Mutating a nanobody against liver fatty acid-binding protein

The target is liver fatty acid-binding protein from the nurse shark, Ginglymostoma cirratum.

Target sequence: VEAFLGSWKLQKSHNFDEYMKNLDVSLAQRKVATTVKPKTIISLDGDVITIKTESTFKSTNIQFKLAEEFDETTADNRTTKTTVKLENGKLVQTQRWDGKETTLVRELQDGKLILTCTMGDVVCTREYVREQ

Starting nanobody, numbered sequentially along the chain: EVQLVESGGGLVQPGGSLRLSCAASGFTFRTSDGIGWVRRAPGKGEELVAYIWPSEGITWYADSVKGRFTISADISKNTAYLQMNSLRVEDTAVYYCARVKSDDDYNGQQEYWGQGTLVTVSS

A model of the two together, with the target as the first chain:
């Protein structure tokens, strides 16, 4: 977990529009979401992890303990049952709602934070560079 | 060179109205790019206010302004407008016109901003 801590700025994104479409995000929201460069701040206080995602469009703030399910309100206004686990050095976030499931996997590659979002057959990757 | 020039700001009482204009040069609204408004209140971060994609007829509004603000574009004048009705003290900010691109393979392309126009809502 310590390796993930810090401030990360979006540098590159692939297939994000299709991922959001698979989540039933409206066209207008997808247009705006693809125009912003969010910052992700990951911090730890005791055993509580905080992941803040900040942008001029929307900001989210989730707090959790590893392997403990919590209620999450997503940026696209889904209310999910969410679990985050550390598996093979990766932070694996699973969101479940209405019989559906999506995963958000965070891993470190060559000093970058790689977020892989999967919904059904759609795979999205977003690369973040360390800001601080 | 792309330039965006904002105008129409000023002092207005709560409940009043203002119309902001954004004159664009160096590109035309016939592209698939979006144009819109971002505001910055003193000591606060940036907030996206409203955007329009004129070629596609799509508009978007932040929840904080939905129902009170209306964005439009006049393609023949290469100008975008923000009609602000029922203004509140919380709407006080410098308003910037911004050009945005929607790109699935986002690569950190620069947004283009004007100099801003101050809107002050005060009794």

Every structure and every change in binding described here is a prediction, not a measurement.

As a result of W53->V, the nanobody is predicted to lose affinity for the target. W53 sits in CDR2 and rests against K31 and V32 on a target helix. The valine mutant cannot be placed on the target with confidence, so its contacts are unknown, but so short a side chain probably cannot cover what the indole ring does. The starting design remains the incumbent, the best design so far and the parent of the next mutant.

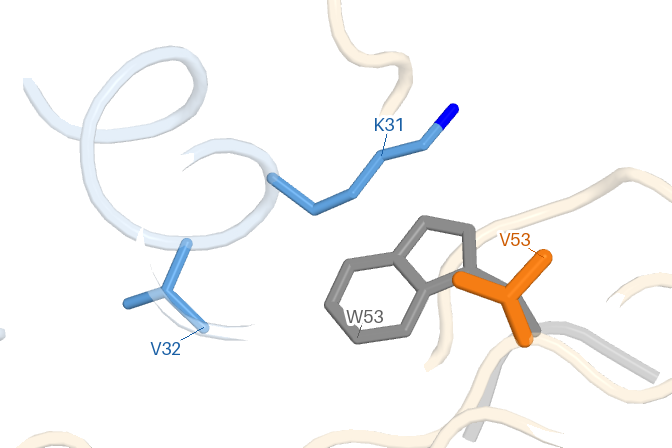
W53->V beside target K31 and V32, with the old side chain gray, the new one orange and target residues blue. In every panel, a dashed line is a polar contact in that particular model; only those that persist from model to model count as bonds in the text.

The W53->I mutant is expected to bind more weakly than the incumbent, and it is set aside. It too lacks a reliable bound structure. Isoleucine is a carbon larger than valine, yet it does not make up for the ring against target K31 and V32, which suggests that hydrophobicity alone is not enough here.

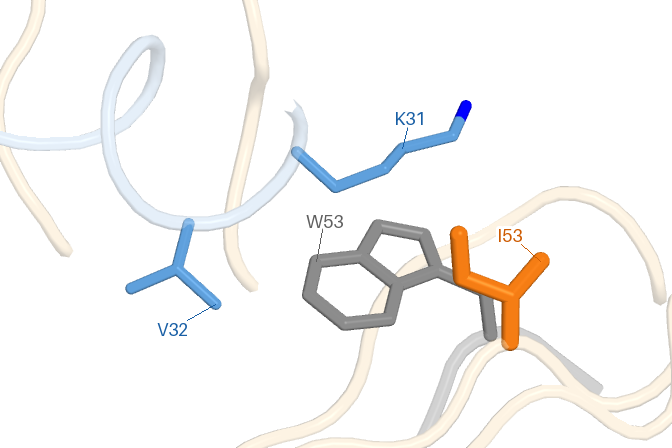
W53->I laid onto the incumbent's pose, with target K31 and V32.

With V100->A installed, the nanobody is expected to be a superior binder. This CDR3 position lies against target T35 both before and after, and the binder's I58 gains a contact with target K31. Removing two methyl groups may let the nanobody settle more comfortably against the helix. This mutant becomes the incumbent.

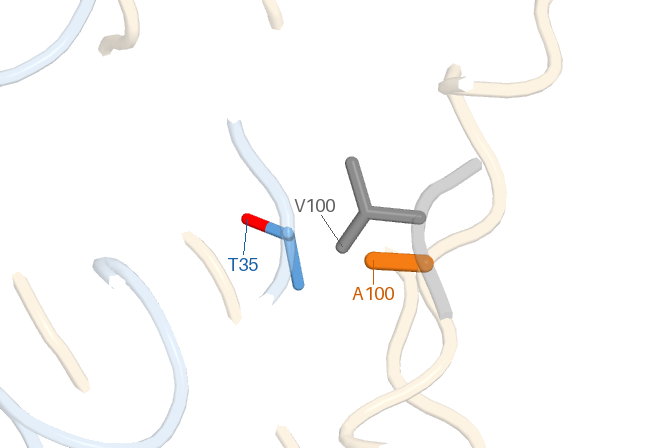
V100->A beside target T35.

Predicted affinity following K101->F/D105->T/Y106->F turns out far lower. In the incumbent's CDR3, K101 grazes target T34 and T35, D105 hydrogen bonds to target H14, and Y106 lies against target L10 and K37 while pairing its backbone with that of target S13. No dependable placement emerges for the mutant, so the loss cannot be traced to one contact or mutation. None of the three is kept.

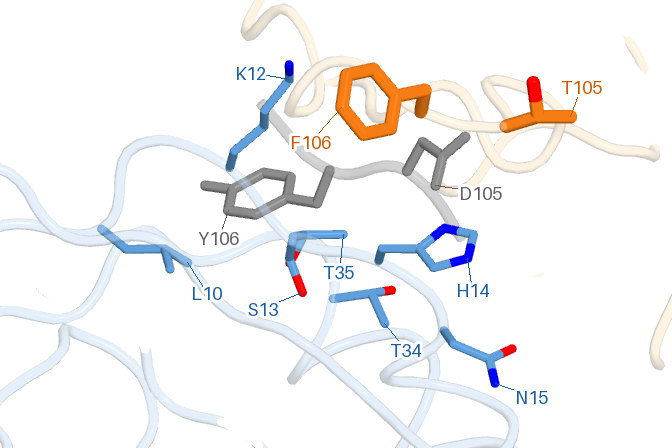
D105->T/Y106->F laid onto the incumbent's pose, near target L10, S13, H14 and N15.

Benchmarked against the incumbent, the I58->V/D103->N/Y106->G mutant ranks higher for predicted binding. In CDR2, V58 keeps isoleucine's contacts with target L27 and A28 but no longer reaches K31. In CDR3, position 103 only brushes target T34 either way. G106 gives up the tyrosine's packing and backbone bond, but its neighbors engage: D105 forms a backbone hydrogen bond with target F16, and N107 rests on target S13 and bonds to its backbone. Glycine's flexibility may let the loop fit more closely, although its effect is not isolated. All three mutations pass into the new incumbent.

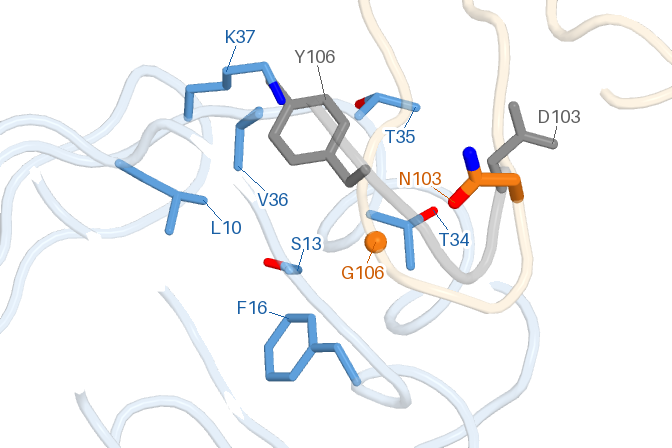
D103->N/Y106->G near target L10, S13, F16, T34 and K37.

After D105->H, computed binding to the target is greatly reduced. The binder's D105 lies against target H14 and hydrogen bonds to it, as well as to the backbone of target N15 and F16. Histidine merely skims target S13 and H14, and the binder's L48 and W60 lose some packing too. A compact carboxylate is well suited to accepting hydrogen bonds from backbone amides, a role the bulkier ring apparently cannot fill. D105 stays.

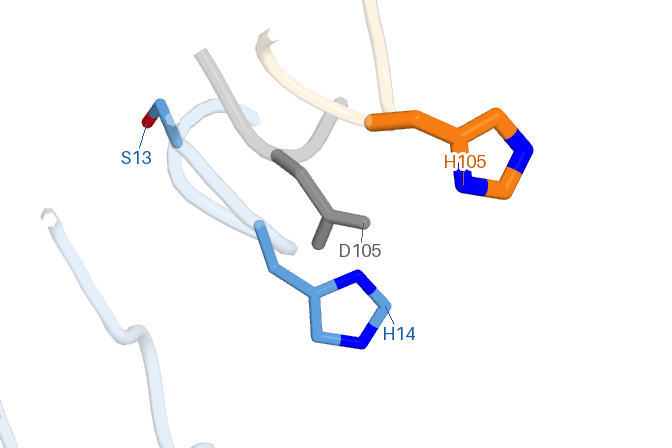
D105->H with target S13 and H14, the old binder laid onto the new pose.

As a result of G108->T, modelled affinity falls. Threonine preserves this CDR3 glycine's backbone bond with target T34, adds another hydrogen bond to it, and presses against target T34 and T35. Elsewhere, however, W60 loses target Q29 and D105 loses its bond to the backbone of target N15. Making room for the side chain may cost more than the new contacts return, which is a reason to inspect the whole interface after any mutation. The incumbent stands.

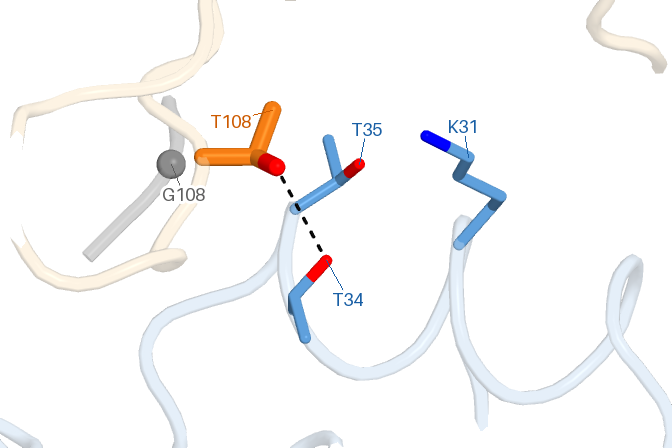
G108->T with target K31, T34 and T35.

The S102->T/D104->G/G108->P mutant is predicted to show weaker binding than the incumbent. In CDR3, S102 hydrogen bonds to the backbone of target K31, whereas T102 hardly reaches that residue. G104 removes a negative charge from beside target D17 but also loses the backbone bond to it. P108 lies against target T35, V36 and K37, but the backbone bond with target T34 is gone, as might be expected of a residue with no amide hydrogen. Any of these losses could contribute, and the mutant is dropped.

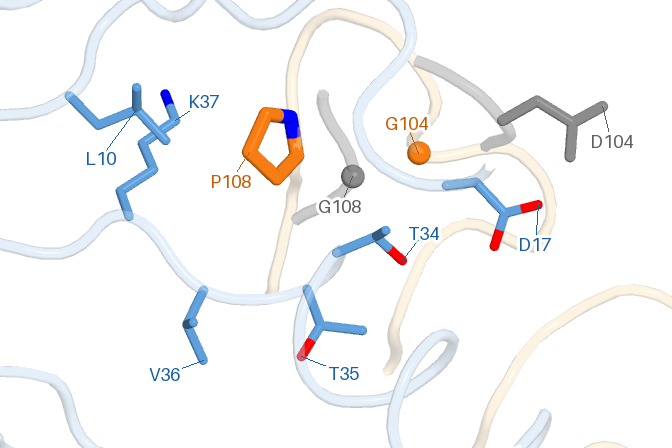
D104->G/G108->P near target D17, T34, T35, V36 and K37.

With N103->D/G106->D installed, the nanobody is predicted to be an inferior binder. Neither position holds the target firmly before or after: D103 loses a faint contact with target T34, and D106 only grazes target K12 and K37. The clearer changes are next door, where D105 loses its packing on target H14 and its bond with F16, and N107 loses its bond to target S13. This suggests a disturbed loop shape, and the incumbent is retained.

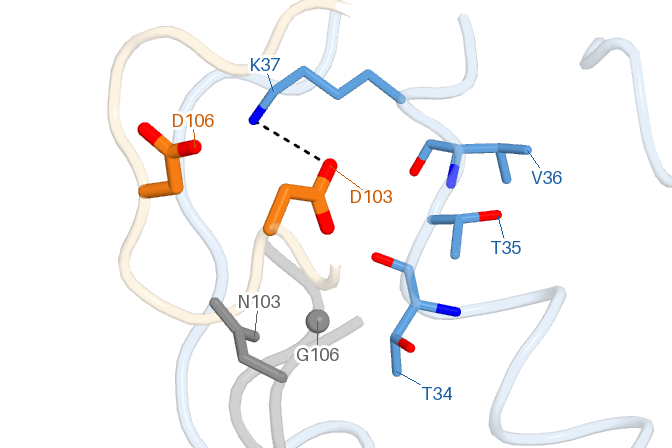
N103->D/G106->D with target T34 through K37, the old binder laid onto the new pose.

Computed affinity following D105->L/G106->T is much lower. Leucine branches like aspartate, but its side chain cannot hydrogen bond, and the bonds to target H14, N15 and F16 give way to glancing contacts with target S13 and T34. T106, like the glycine before it, makes little contact. The result fits a need for aspartate at 105, though threonine may share the blame. Neither mutation is kept.

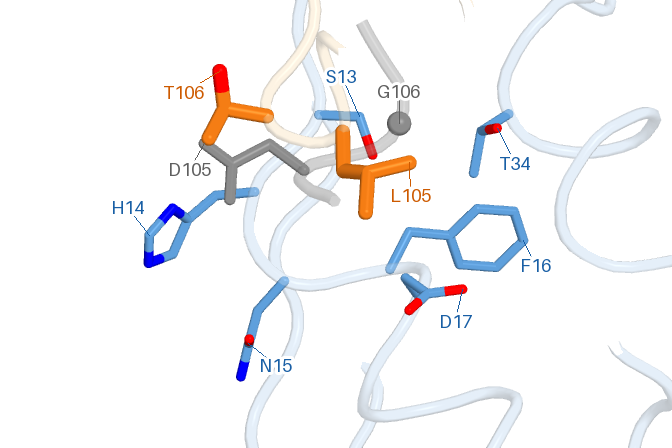
D105->L/G106->T with target S13 through D17 and T34.

Against the incumbent, the E56->L/G106->R mutant ranks far lower for predicted binding. E56 in CDR2 forms a salt bridge with target K31, which leucine cannot make. Arginine puts a long, charged side chain where G106 sits lightly by target S13, F16, T34 and K37. Either could be costly, but the modelled complex is too uncertain to show what happens. The incumbent is unchanged.

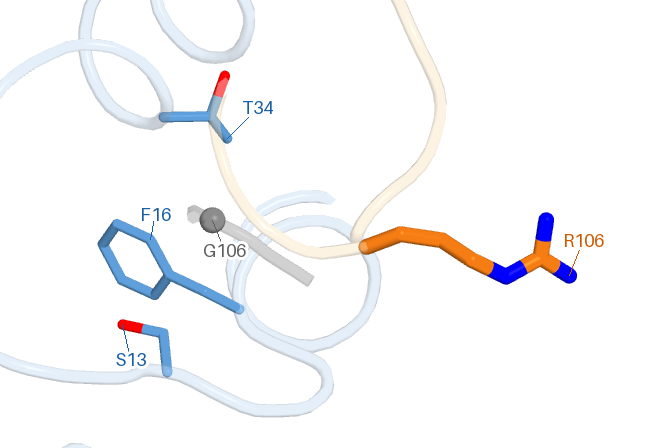
G106->R laid onto the incumbent's pose, with target S13, F16 and T34.

After N103->D/D104->A, binding to the target is predicted to improve. The binder's D104 makes a backbone hydrogen bond with target D17, at the price of holding two negative charges close together. Alanine keeps the bond and removes the charge, whereas the earlier glycine lost both. D103 now bonds through its backbone to target T34, which N103 only brushed. In addition, S102 settles against target K31 and G108 gains a backbone bond to target K37. Relief of repulsion is a plausible explanation, but neither mutation is tested alone. Both enter the new incumbent.

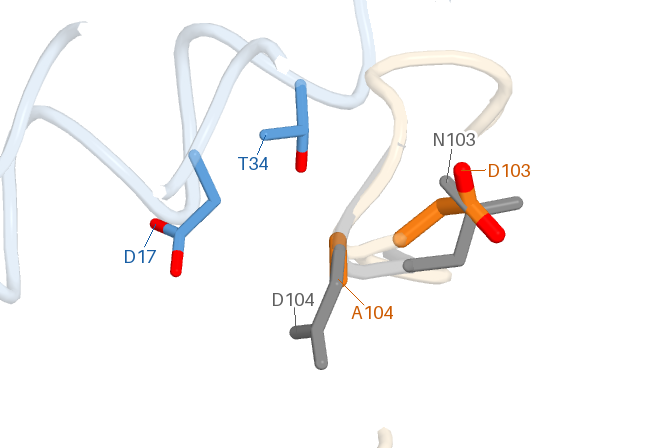
N103->D/D104->A with target D17 and T34.

As a result of T59->F/G108->H, a great deal of predicted affinity is lost. Position 59 in CDR2 scarcely meets target A28 with either side chain. H108 loses glycine's backbone bonds to target T34 and K37, the nanobody shifts on the target, and S102 and D103 lose their bonds to target K31 and T34. The contacts point toward crowding at 108, without clearing F59. The mutant is discarded.

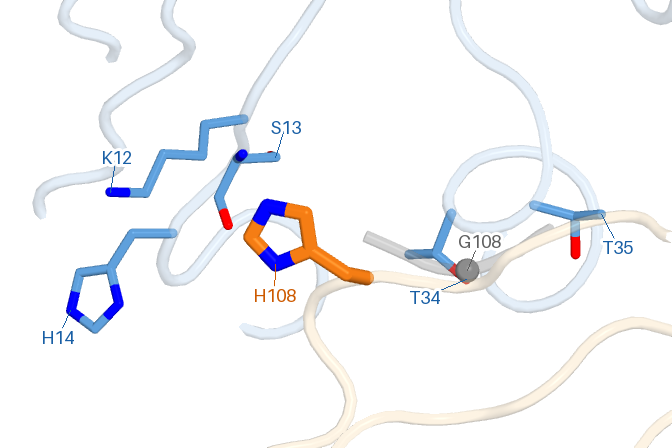
G108->H near target K12, S13, H14, T34 and T35.

The T59->S/D105->E/G108->K mutant is expected to bind far more weakly than the incumbent. S59, like threonine, stays at the fringe by target A28. E105 keeps aspartate's charge but none of its hydrogen bonds along target S13 to F16, while K108 loses glycine's bonds and only grazes target K37. Side-chain length may therefore matter at 105 as well as charge, although the lysine could also be displacing the loop. The incumbent holds.

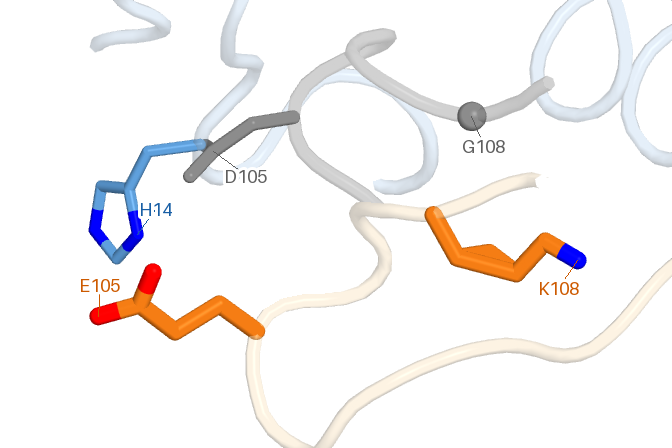
D105->E/G108->K with target H14, the old binder laid onto the new pose.

With W53->I installed in the present incumbent, the nanobody is modelled as a far inferior binder. Isoleucine retains tryptophan's contact with target K31 but not V32. The binder's L48 and Y51 pick up target V32, while L48 loses its packing on target T56 and F57, and E56 loses its salt bridge to target K31. The broad ring seems to keep the surrounding interface in register, and W53 stays.

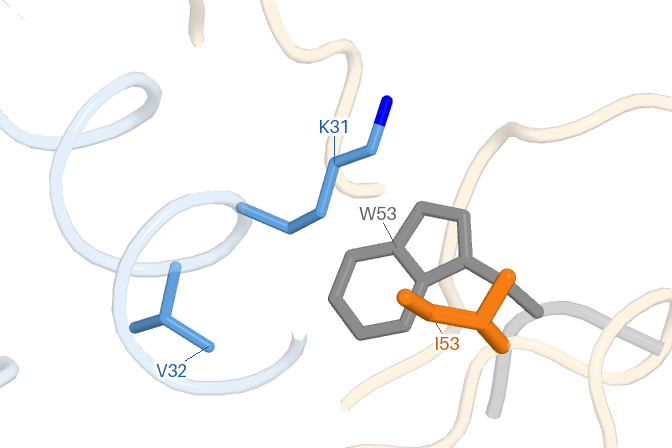
W53->I beside target K31 and V32.

Predicted affinity following G106->Y/Q109->V turns out far lower. Both CDR3 positions go from faint to closer contact: Y106 lies on target K12 and makes a backbone bond with target S13, and V109 rests on target T35. Meanwhile S102 loses its hold on target K31, and W60 loses target Q29. As with threonine at 108, local gains appear to come at the expense of the wider fit. Neither mutation is carried forward.

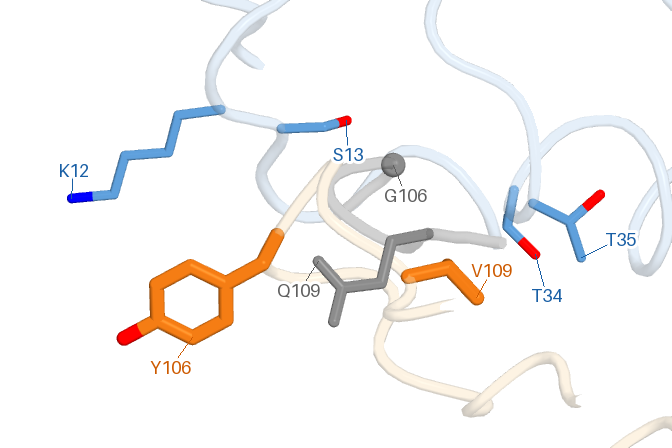
G106->Y/Q109->V with target K12, S13, T34 and T35, the old binder laid onto the new pose.

Benchmarked against the incumbent, the A100->Q mutant ranks much lower for computed binding. A100 makes only light contact with target T35 in this incumbent. Glutamine packs against it, but S102, D103 and D105 lose hydrogen bonds to target K31, T34 and S13, respectively. Since alanine also outranks valine, a small residue here probably leaves room for the rest of CDR3 to seat itself. A100 is retained.

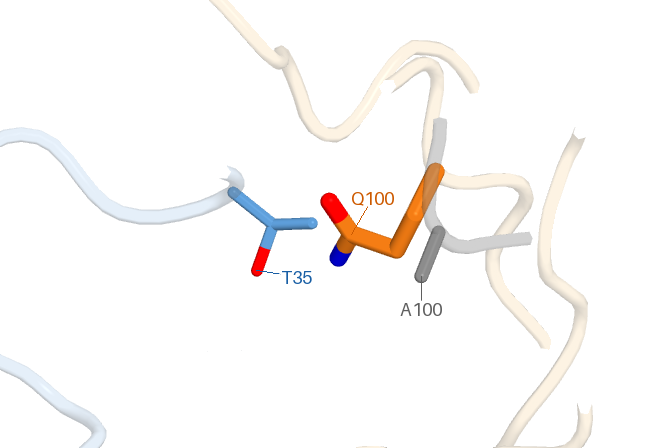
A100->Q beside target T35.

After S102->D, predicted binding to the target is reduced. Serine rests on target K31 and hydrogen bonds to its backbone. Aspartate trades these contacts for a salt bridge with the same lysine, and the binder's D103 loses its bond to target T34. A charge pair with a flexible side chain may be worth less than bonds that pin the loop to the helix. The incumbent stands.

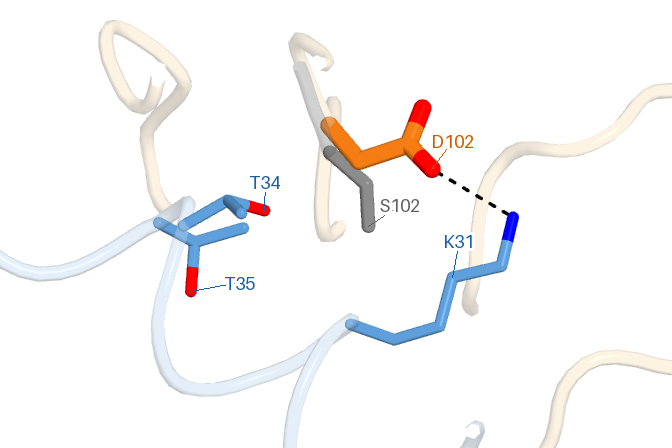
S102->D with target K31, T34 and T35.

The best design overall carries I58->V/V100->A/D104->A/Y106->G, with position 103 back at its original aspartate. It is predicted to bind far better than the start, and its interface is modelled with confidence.

Final nanobody: EVQLVESGGGLVQPGGSLRLSCAASGFTFRTSDGIGWVRRAPGKGEELVAYIWPSEGVTWYADSVKGRFTISADISKNTAYLQMNSLRVEDTAVYYCARAKSDADGNGQQEYWGQGTLVTVSS

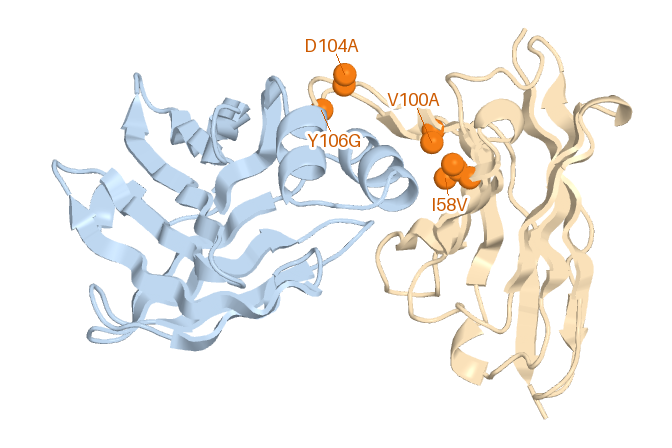
The final complex, with the target pale blue, the binder pale orange and side chains that differ from the start as orange spheres.

The predictions favor a binder that covers the target's L27 to V32 helical segment and its T56 and F57 loop with hydrophobic side chains. Framework L48 and CDR2 W53, V58 and W60 provide that cover, with tryptophan preferred over valine or isoleucine at 53. Beside them, acidic E56 pairs with target K31.

In CDR3, they favor small residues and hydrogen bonds involving the backbone. Serine at 102 holds target K31, aspartate at 105 anchors the loop along target S13 to F16, and D103, N107 and Q110 bond to target T34, S13 and T35, respectively. Single mutations support alanine at 100, serine at 102, aspartate at 105 and glycine at 108. Uncharged alanine at 104 and glycine at 106 are supported only in combination with other changes. The predictions argue against bulk at 100, 106 or 108, against replacing D105, and probably against a negative charge beside target D17. They also disfavor gaining a local contact at the expense of the hydrogen bonds that hold the rest of the loop to the target.